User: The target is cytochrome c-553 from Helicobacter cetorum: MKKIILILSIVTLTQALAQSAKDIIKTKGCISCHGKKFEKPVGARKLVVNTLSAKQIESDLMDFKTGKKKSAFMQMQVNKLSIEDIKALAKYIPTLK

The starting minibinder is: PSPEEMAEYVEIHDIAVMLVEDGQPDAALRLLYKTMDKKGYGNPMLQIIQRAIEAQVAEARNQ

Predicted starting complex, target first:
């Protein structure tokens, strides 16, 4: 019973994070630049975001939010996101292939 | 703007940022102003890029 409760809790949390990320992506216009699965090359470096790890995506989004990474476009988008939103996006996007 | 125009603006911005970080702020400003001269100084996307790049250049020069 303890393992079943733990497994159910993990699955429920993962589904909630994925649903939050889907809602953010739909309402914040991410796909216009990055593509529906974040597959489009973006910027001078032709970055394909769905090839990045969750850790790298979280770090990059946090760096845009703090100004450590410079991009007027991404800073405008990230400023609308909570830290919780950033973590949800970072976990979800690598699963889109 | 069209997806192609948007991609061009993002690329120009990214190049200018990289030039400032590489220690070439004057080259970044030349790219910016040449682009604005070509596409129009009233272009709202280029005005956003202008404010961002000029701020970054000022920050770099004050280091």
């Amino acid at each position: 019973m303890k393992k079943i409760i733990l497994i159910l809790s993990i699955v429920t949390l993962t589904q909630a994070l994925a649903q939050s990320a889907k809602d953010i992506i739909k309402t914040k216009g991410c796909i216009s630049c990055h593509g529906k699965k974040f597959e489009k090359p973006v910027g001078a470096r032709k970055l394909v975001v769905n090839t990045l790890s969750a850790k790298q995506i979280e770090s990059d989004l946090m760096d845009f939010k703090t100004g450590k990474k410079k991009s007027a476009f991404m800073q405008m988008q990230v400023n609308k996101l909570s830290i919780e939103d950033i973590k949800a996006l970072a976990k979800y996007i690598p699963t889109l292939k | 703007p069209s997806p192609e125009e948007m991609a061009e603006y993002v690329e120009i911005h990214d190049i200018a940022v990289m030039l400032v970080e590489d220690g070439q702020p004057d080259a970044a400003l030349r790219l910016l102003y040449k682009t604005m001269d070509k596409k129009g100084y009233g272009n709202p996307m280029l005005q956003i890029i202008q404010r961002a790049i000029e701020a970054q250049v000022a920050e770099a020069r004050n280091q």

Where do they meet?

Advisor: Binder helices 1 and 3 face a site comprising the target's helical residues C33, A72, F73 and M76 and loop residues V42 to K46, K70 and S71. All structures and binding effects here are computed by structure prediction, not measured.

User: I'll call the best design so far the template. The first trial is V10A+Q56A. Binder V10 rests against target F73, and Q56 grazes target K70. Is this an improvement?

Advisor: No, it's predicted to be a large step backward, with no reliable placement on the target. Alanine may leave a gap beside the F73 ring, though either substitution could be responsible.

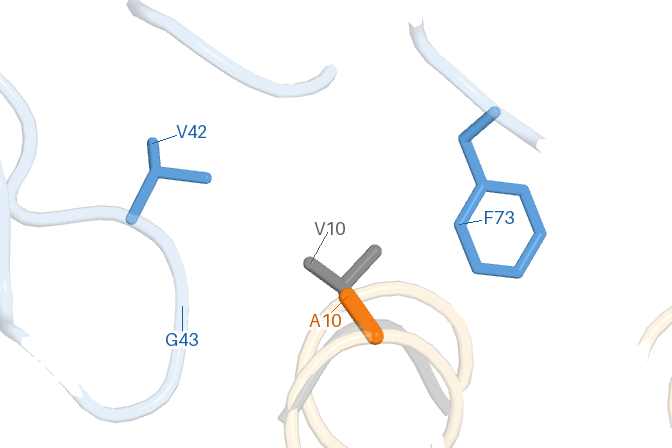
V10A overlaid on the template's pose near target V42, G43 and F73, with the old side chain gray, the new orange and target residues blue. These views use one predicted model apiece and draw its polar contacts as dashes; the description keeps to bonds found in a majority of the models.

User: Binder H13 lies against target S71, A72 and F73 and hydrogen-bonds to the A72 backbone, while E21 brushes R45 and K70. What happens with H13Q+E21R?

Advisor: Predicted binding deteriorates, and the docking becomes uncertain. Flexible glutamine may hold the backbone bond poorly, or the new arginine may repel those basic target residues.

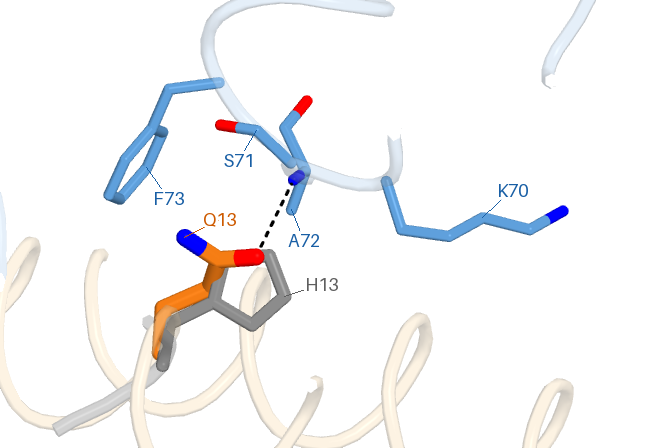
H13Q beside target K70, S71, A72 and F73.

User: Predict the consequence of V10L+I15V. Binder V10 contacts target F73, and I15 just reaches A44.

Advisor: Weaker engagement is expected, with no trustworthy pose. Since variants with smaller and larger residues both fare worse, valine may fit F73 best, though neither comes alone.

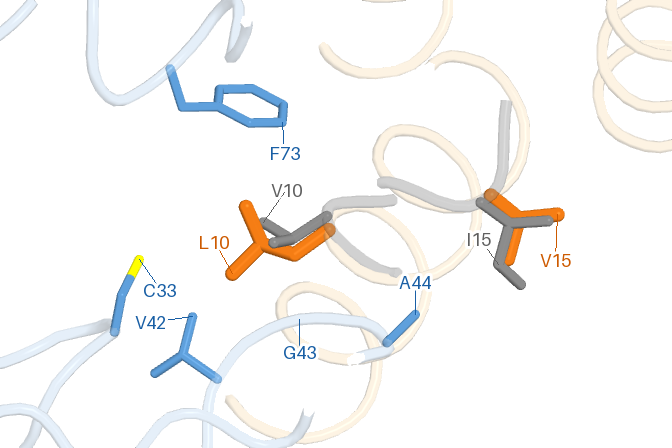
V10L+I15V with target C33, V42, G43, A44 and F73.

User: Binder H13 bonds to the target's A72 backbone. D14 touches A44, bonds to its backbone and forms a salt bridge with R45. True or false: H13N+D14E would cost some binding.

Advisor: False; it's predicted to gain a great deal, and becomes the template. N13 keeps its hold on A72 but leaves S71 and F73. E14 retains the aspartate's interactions and adds packing against G43 and R45, while binder A52 now meets A72. Glutamate's reach and asparagine's compactness may let the helices seat better, but the credit can't be divided.

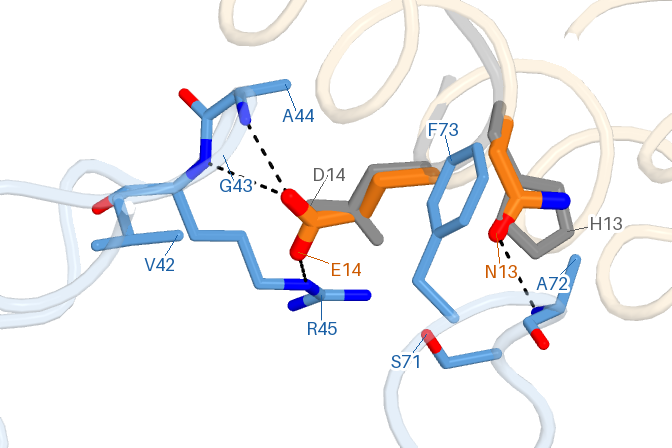
H13N+D14E with target V42 to R45 and S71 to F73.

User: On helix 3, binder M45 skims target F73 and A52 sits against A72. Does M45A+A52V improve on the new template?

Advisor: No, the prediction is far worse and gives no dependable pose. Branched valine may crowd A72, and losing methionine could loosen the surface around F73.

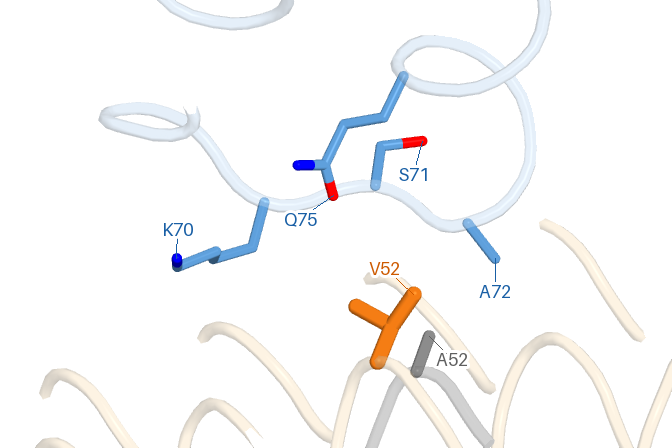
A52V near target K70, S71, A72 and Q75.

User: What happens with E14R+A52V? Binder E14 grips the target's G43 to R45 stretch, and A52 touches A72.

Advisor: Binding is predicted to deteriorate sharply, with no settled placement. Arginine puts a positive charge where an acid paired with R45, which probably repels it. A52V is also suspect, being shared with the previous trial.

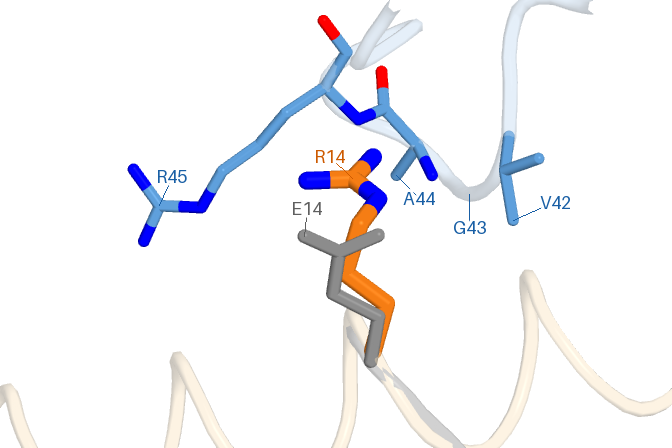
E14R overlaid on the template's pose beside target V42, G43, A44 and R45.

User: Binder I49 leans on target F73, and E59 forms a salt bridge with K70. What do you expect from I49F+E59P?

Advisor: Much weaker predicted engagement, and no convincing complex. Proline removes the charge and tends to disrupt helices, while phenylalanine may be too bulky beside F73.

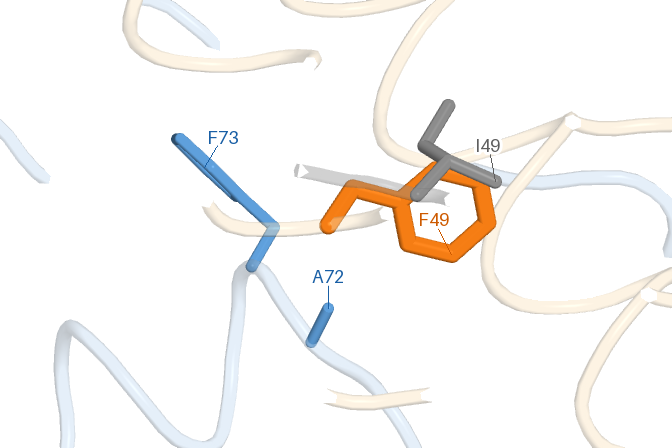
I49F next to target A72 and F73.

User: Binder E14 pairs with target R45, and Q56 now lies along K70. True or false: E14T+Q56Y would cost binding.

Advisor: True, a large loss is predicted, and the binder's position is unresolved. Short, neutral threonine cannot make the salt bridge, a plausible cause, although the tyrosine may contribute.

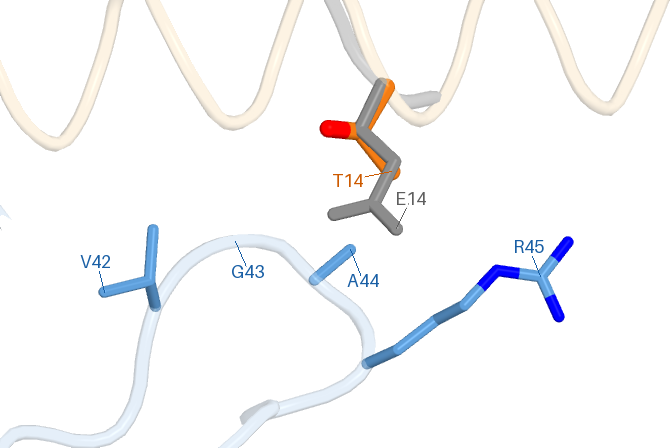
E14T overlaid on the template's pose near target V42, G43, A44 and R45.

User: Binder E11 touches target G43 and pairs with K46, while V17 contacts K70. Is E11D+V17A an improvement?

Advisor: No, it's a big step backward in the prediction, with no clear docking. Aspartate keeps the charge but may fall short of K46, and alanine offers less surface to K70's hydrocarbon stem.

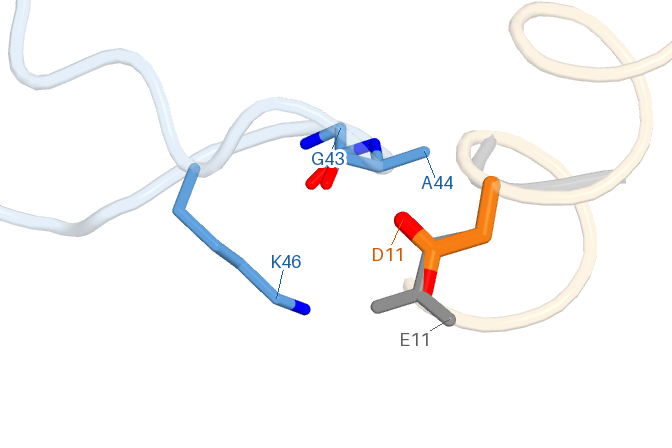
E11D with target G43, A44 and K46.

User: Binder M6 rests on target F73, and I48 on M76. What happens with M6F+I48L?

Advisor: Modelled binding deteriorates greatly. L48 reaches A72 and F73 as well as M76, and binder N13 picks up F73. However, F6 has no stable contact with the target, and binder Y9 loses F73. The disturbed packing around that ring may outweigh the added contacts.

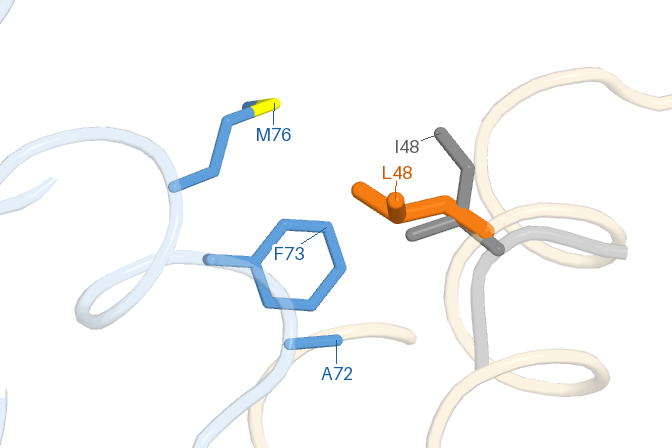
I48L among target A72, F73 and M76.

User: Predict the consequence of N13Y+E14D. Binder N13 bonds to the target's A72 backbone, and E14 to the A44 backbone and R45.

Advisor: Far weaker engagement is expected, without a credible pose. Tyrosine is probably too large to bond as asparagine does, and aspartate gives up glutamate's reach.

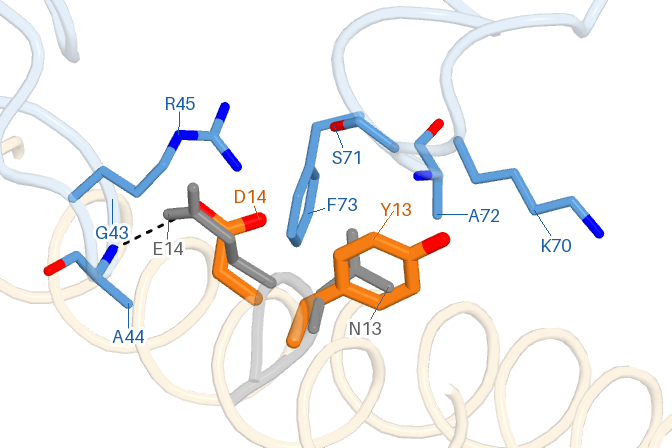
N13Y+E14D with target G43 to R45 and K70 to F73.

User: Binder M6 contacts target F73, and A52 contacts A72. True or false: M6K+A52L would cost binding.

Advisor: True, predicted binding falls steeply and the placement is unreliable. Lysine brings charge to a nonpolar patch. Leucine, like valine, may be too large at 52, though that position never changes alone.

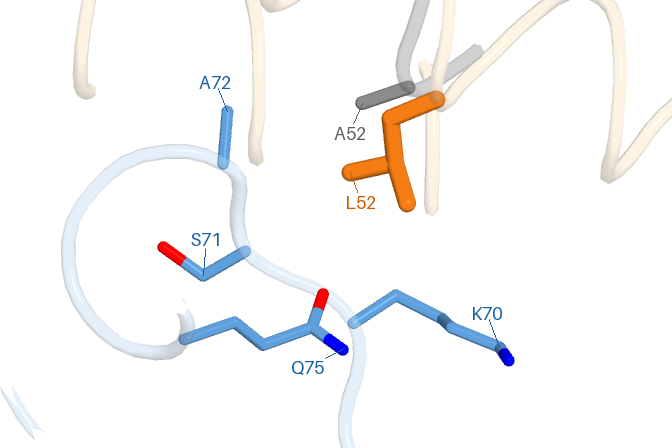
A52L near target K70, S71, A72 and Q75.

User: Binder E11 touches target G43 and pairs with K46, and M45 is at the edge of F73. Does E11Q+M45Y beat the template?

Advisor: No, it's predicted to be much worse. Y45 packs against F73 and Q11 still touches G43, but the K46 salt bridge is gone. Together with the E11D variant, this suggests that position 11 needs both charge and length.

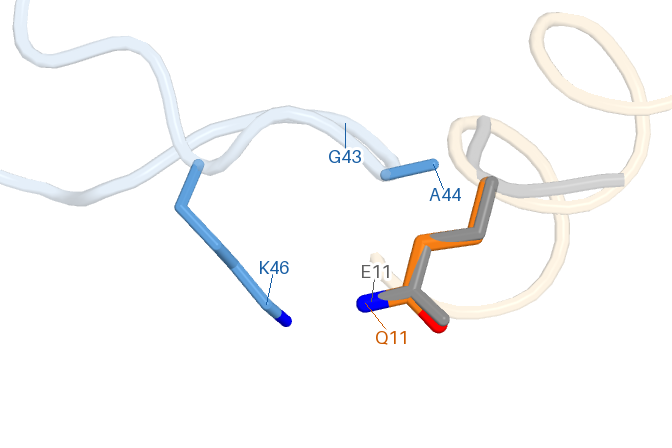
E11Q beside target G43, A44 and K46.

User: Binder E8 makes no lasting target contact, and N13 touches A72 and bonds to its backbone. What happens with E8R+N13D?

Advisor: Predicted binding improves, and this becomes the template. R8 stays clear of the target and D13 keeps asparagine's interactions, so the contacts don't explain the gain. Aspartate may accept the backbone hydrogen bond more strongly or suit this basic site, but R8 could also help indirectly.

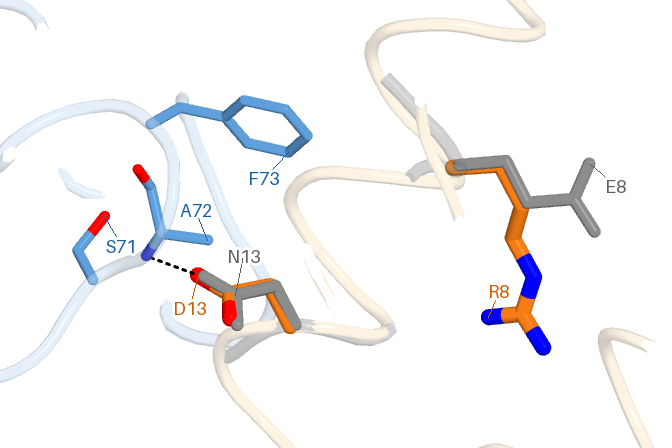
E8R+N13D, with target S71, A72 and F73.

User: Binder D13 bonds to the target's A72 backbone, and I48 nestles against F73 and M76. What do you predict for D13K+I48N?

Advisor: Much weaker engagement is expected, with no firm pose. Lysine's side chain cannot accept a hydrogen bond and reverses the charge, while polar asparagine is a poor match for F73 and M76.

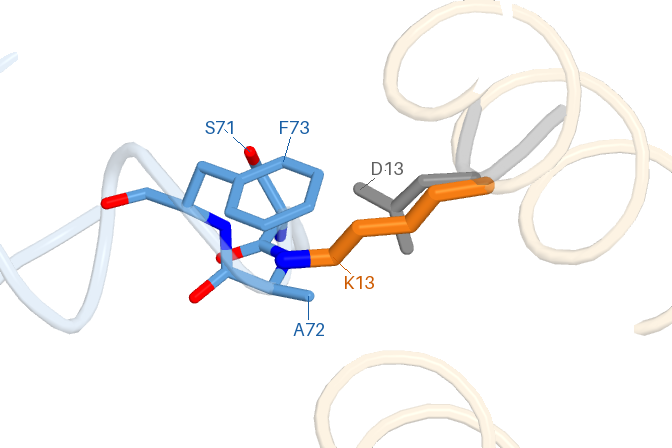
D13K overlaid on the template's pose near target S71, A72 and F73.

User: Binder E14 touches target G43, bonds to the A44 backbone and pairs with R45, which M18 also contacts. True or false: E14D+M18N would cost binding.

Advisor: True, some predicted binding is lost. D14 still contacts G43 and bonds to A44 but loses the salt bridge. N18 only grazes R45, and binder I15 leaves A44. Aspartate did pair with R45 in the starting design, so the loss may also reflect methionine no longer steadying that arginine.

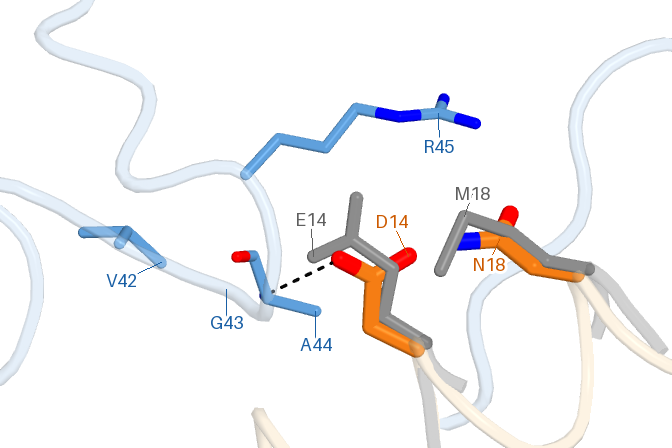
E14D+M18N with target V42, G43, A44 and R45.

User: Binder I48 contacts target F73 and M76, and E59 pairs with K70. Is I48D+E59Y an improvement?

Advisor: No, it's predicted to be a major step backward, and the docking is doubtful. Burying aspartate against nonpolar residues is probably costly, and tyrosine cannot replace the salt bridge.

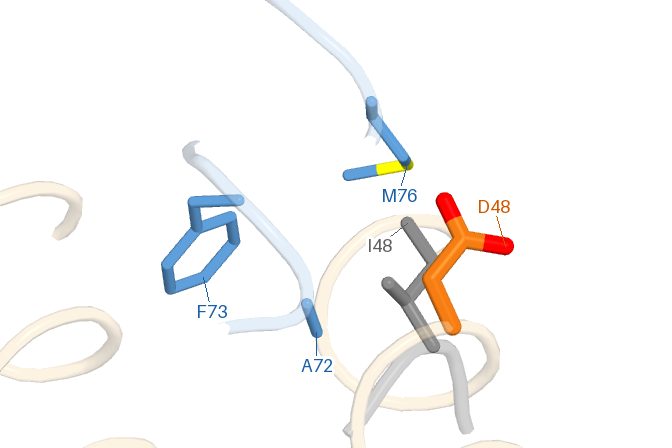
I48D near target A72, F73 and M76.

User: Which design comes out best, and what does this target want?

Advisor: The best carries E8R+H13D+D14E, with a confidently modelled interface and far better predicted binding than the start: PSPEEMARYVEIDEIAVMLVEDGQPDAALRLLYKTMDKKGYGNPMLQIIQRAIEAQVAEARNQ

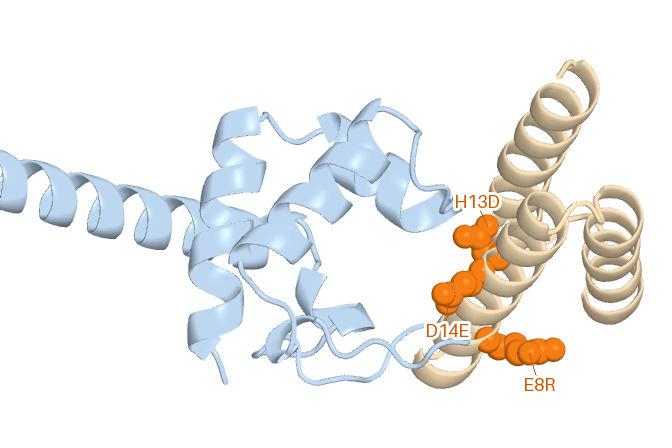
The whole final complex, with the target pale blue, the binder pale orange and side chains that differ from the start as orange spheres.

Because the substitutions come in pairs, lessons about single positions are inferences. The predictions favor a snug hydrophobic patch, with binder M6, Y9, V10, M45, I48 and I49 around target F73, I48 also meeting M76, and a small alanine at 52 against A72.

They also favor a short hydrogen-bond acceptor, aspartate or asparagine, at binder 13 for the target's A72 backbone. Glutamates at binder 11, 14 and 59 pair with target K46, R45 and K70, and E14 also bonds to the A44 backbone. Binder I15 adds packing against A44, M18 against R45, and V17 and Q56 against K70.

The predictions argue against positive charge at binder 13 or 14, shortening or neutralizing the glutamates, extra bulk at 13 or 52, and resizing the residues around target F73 or making them polar.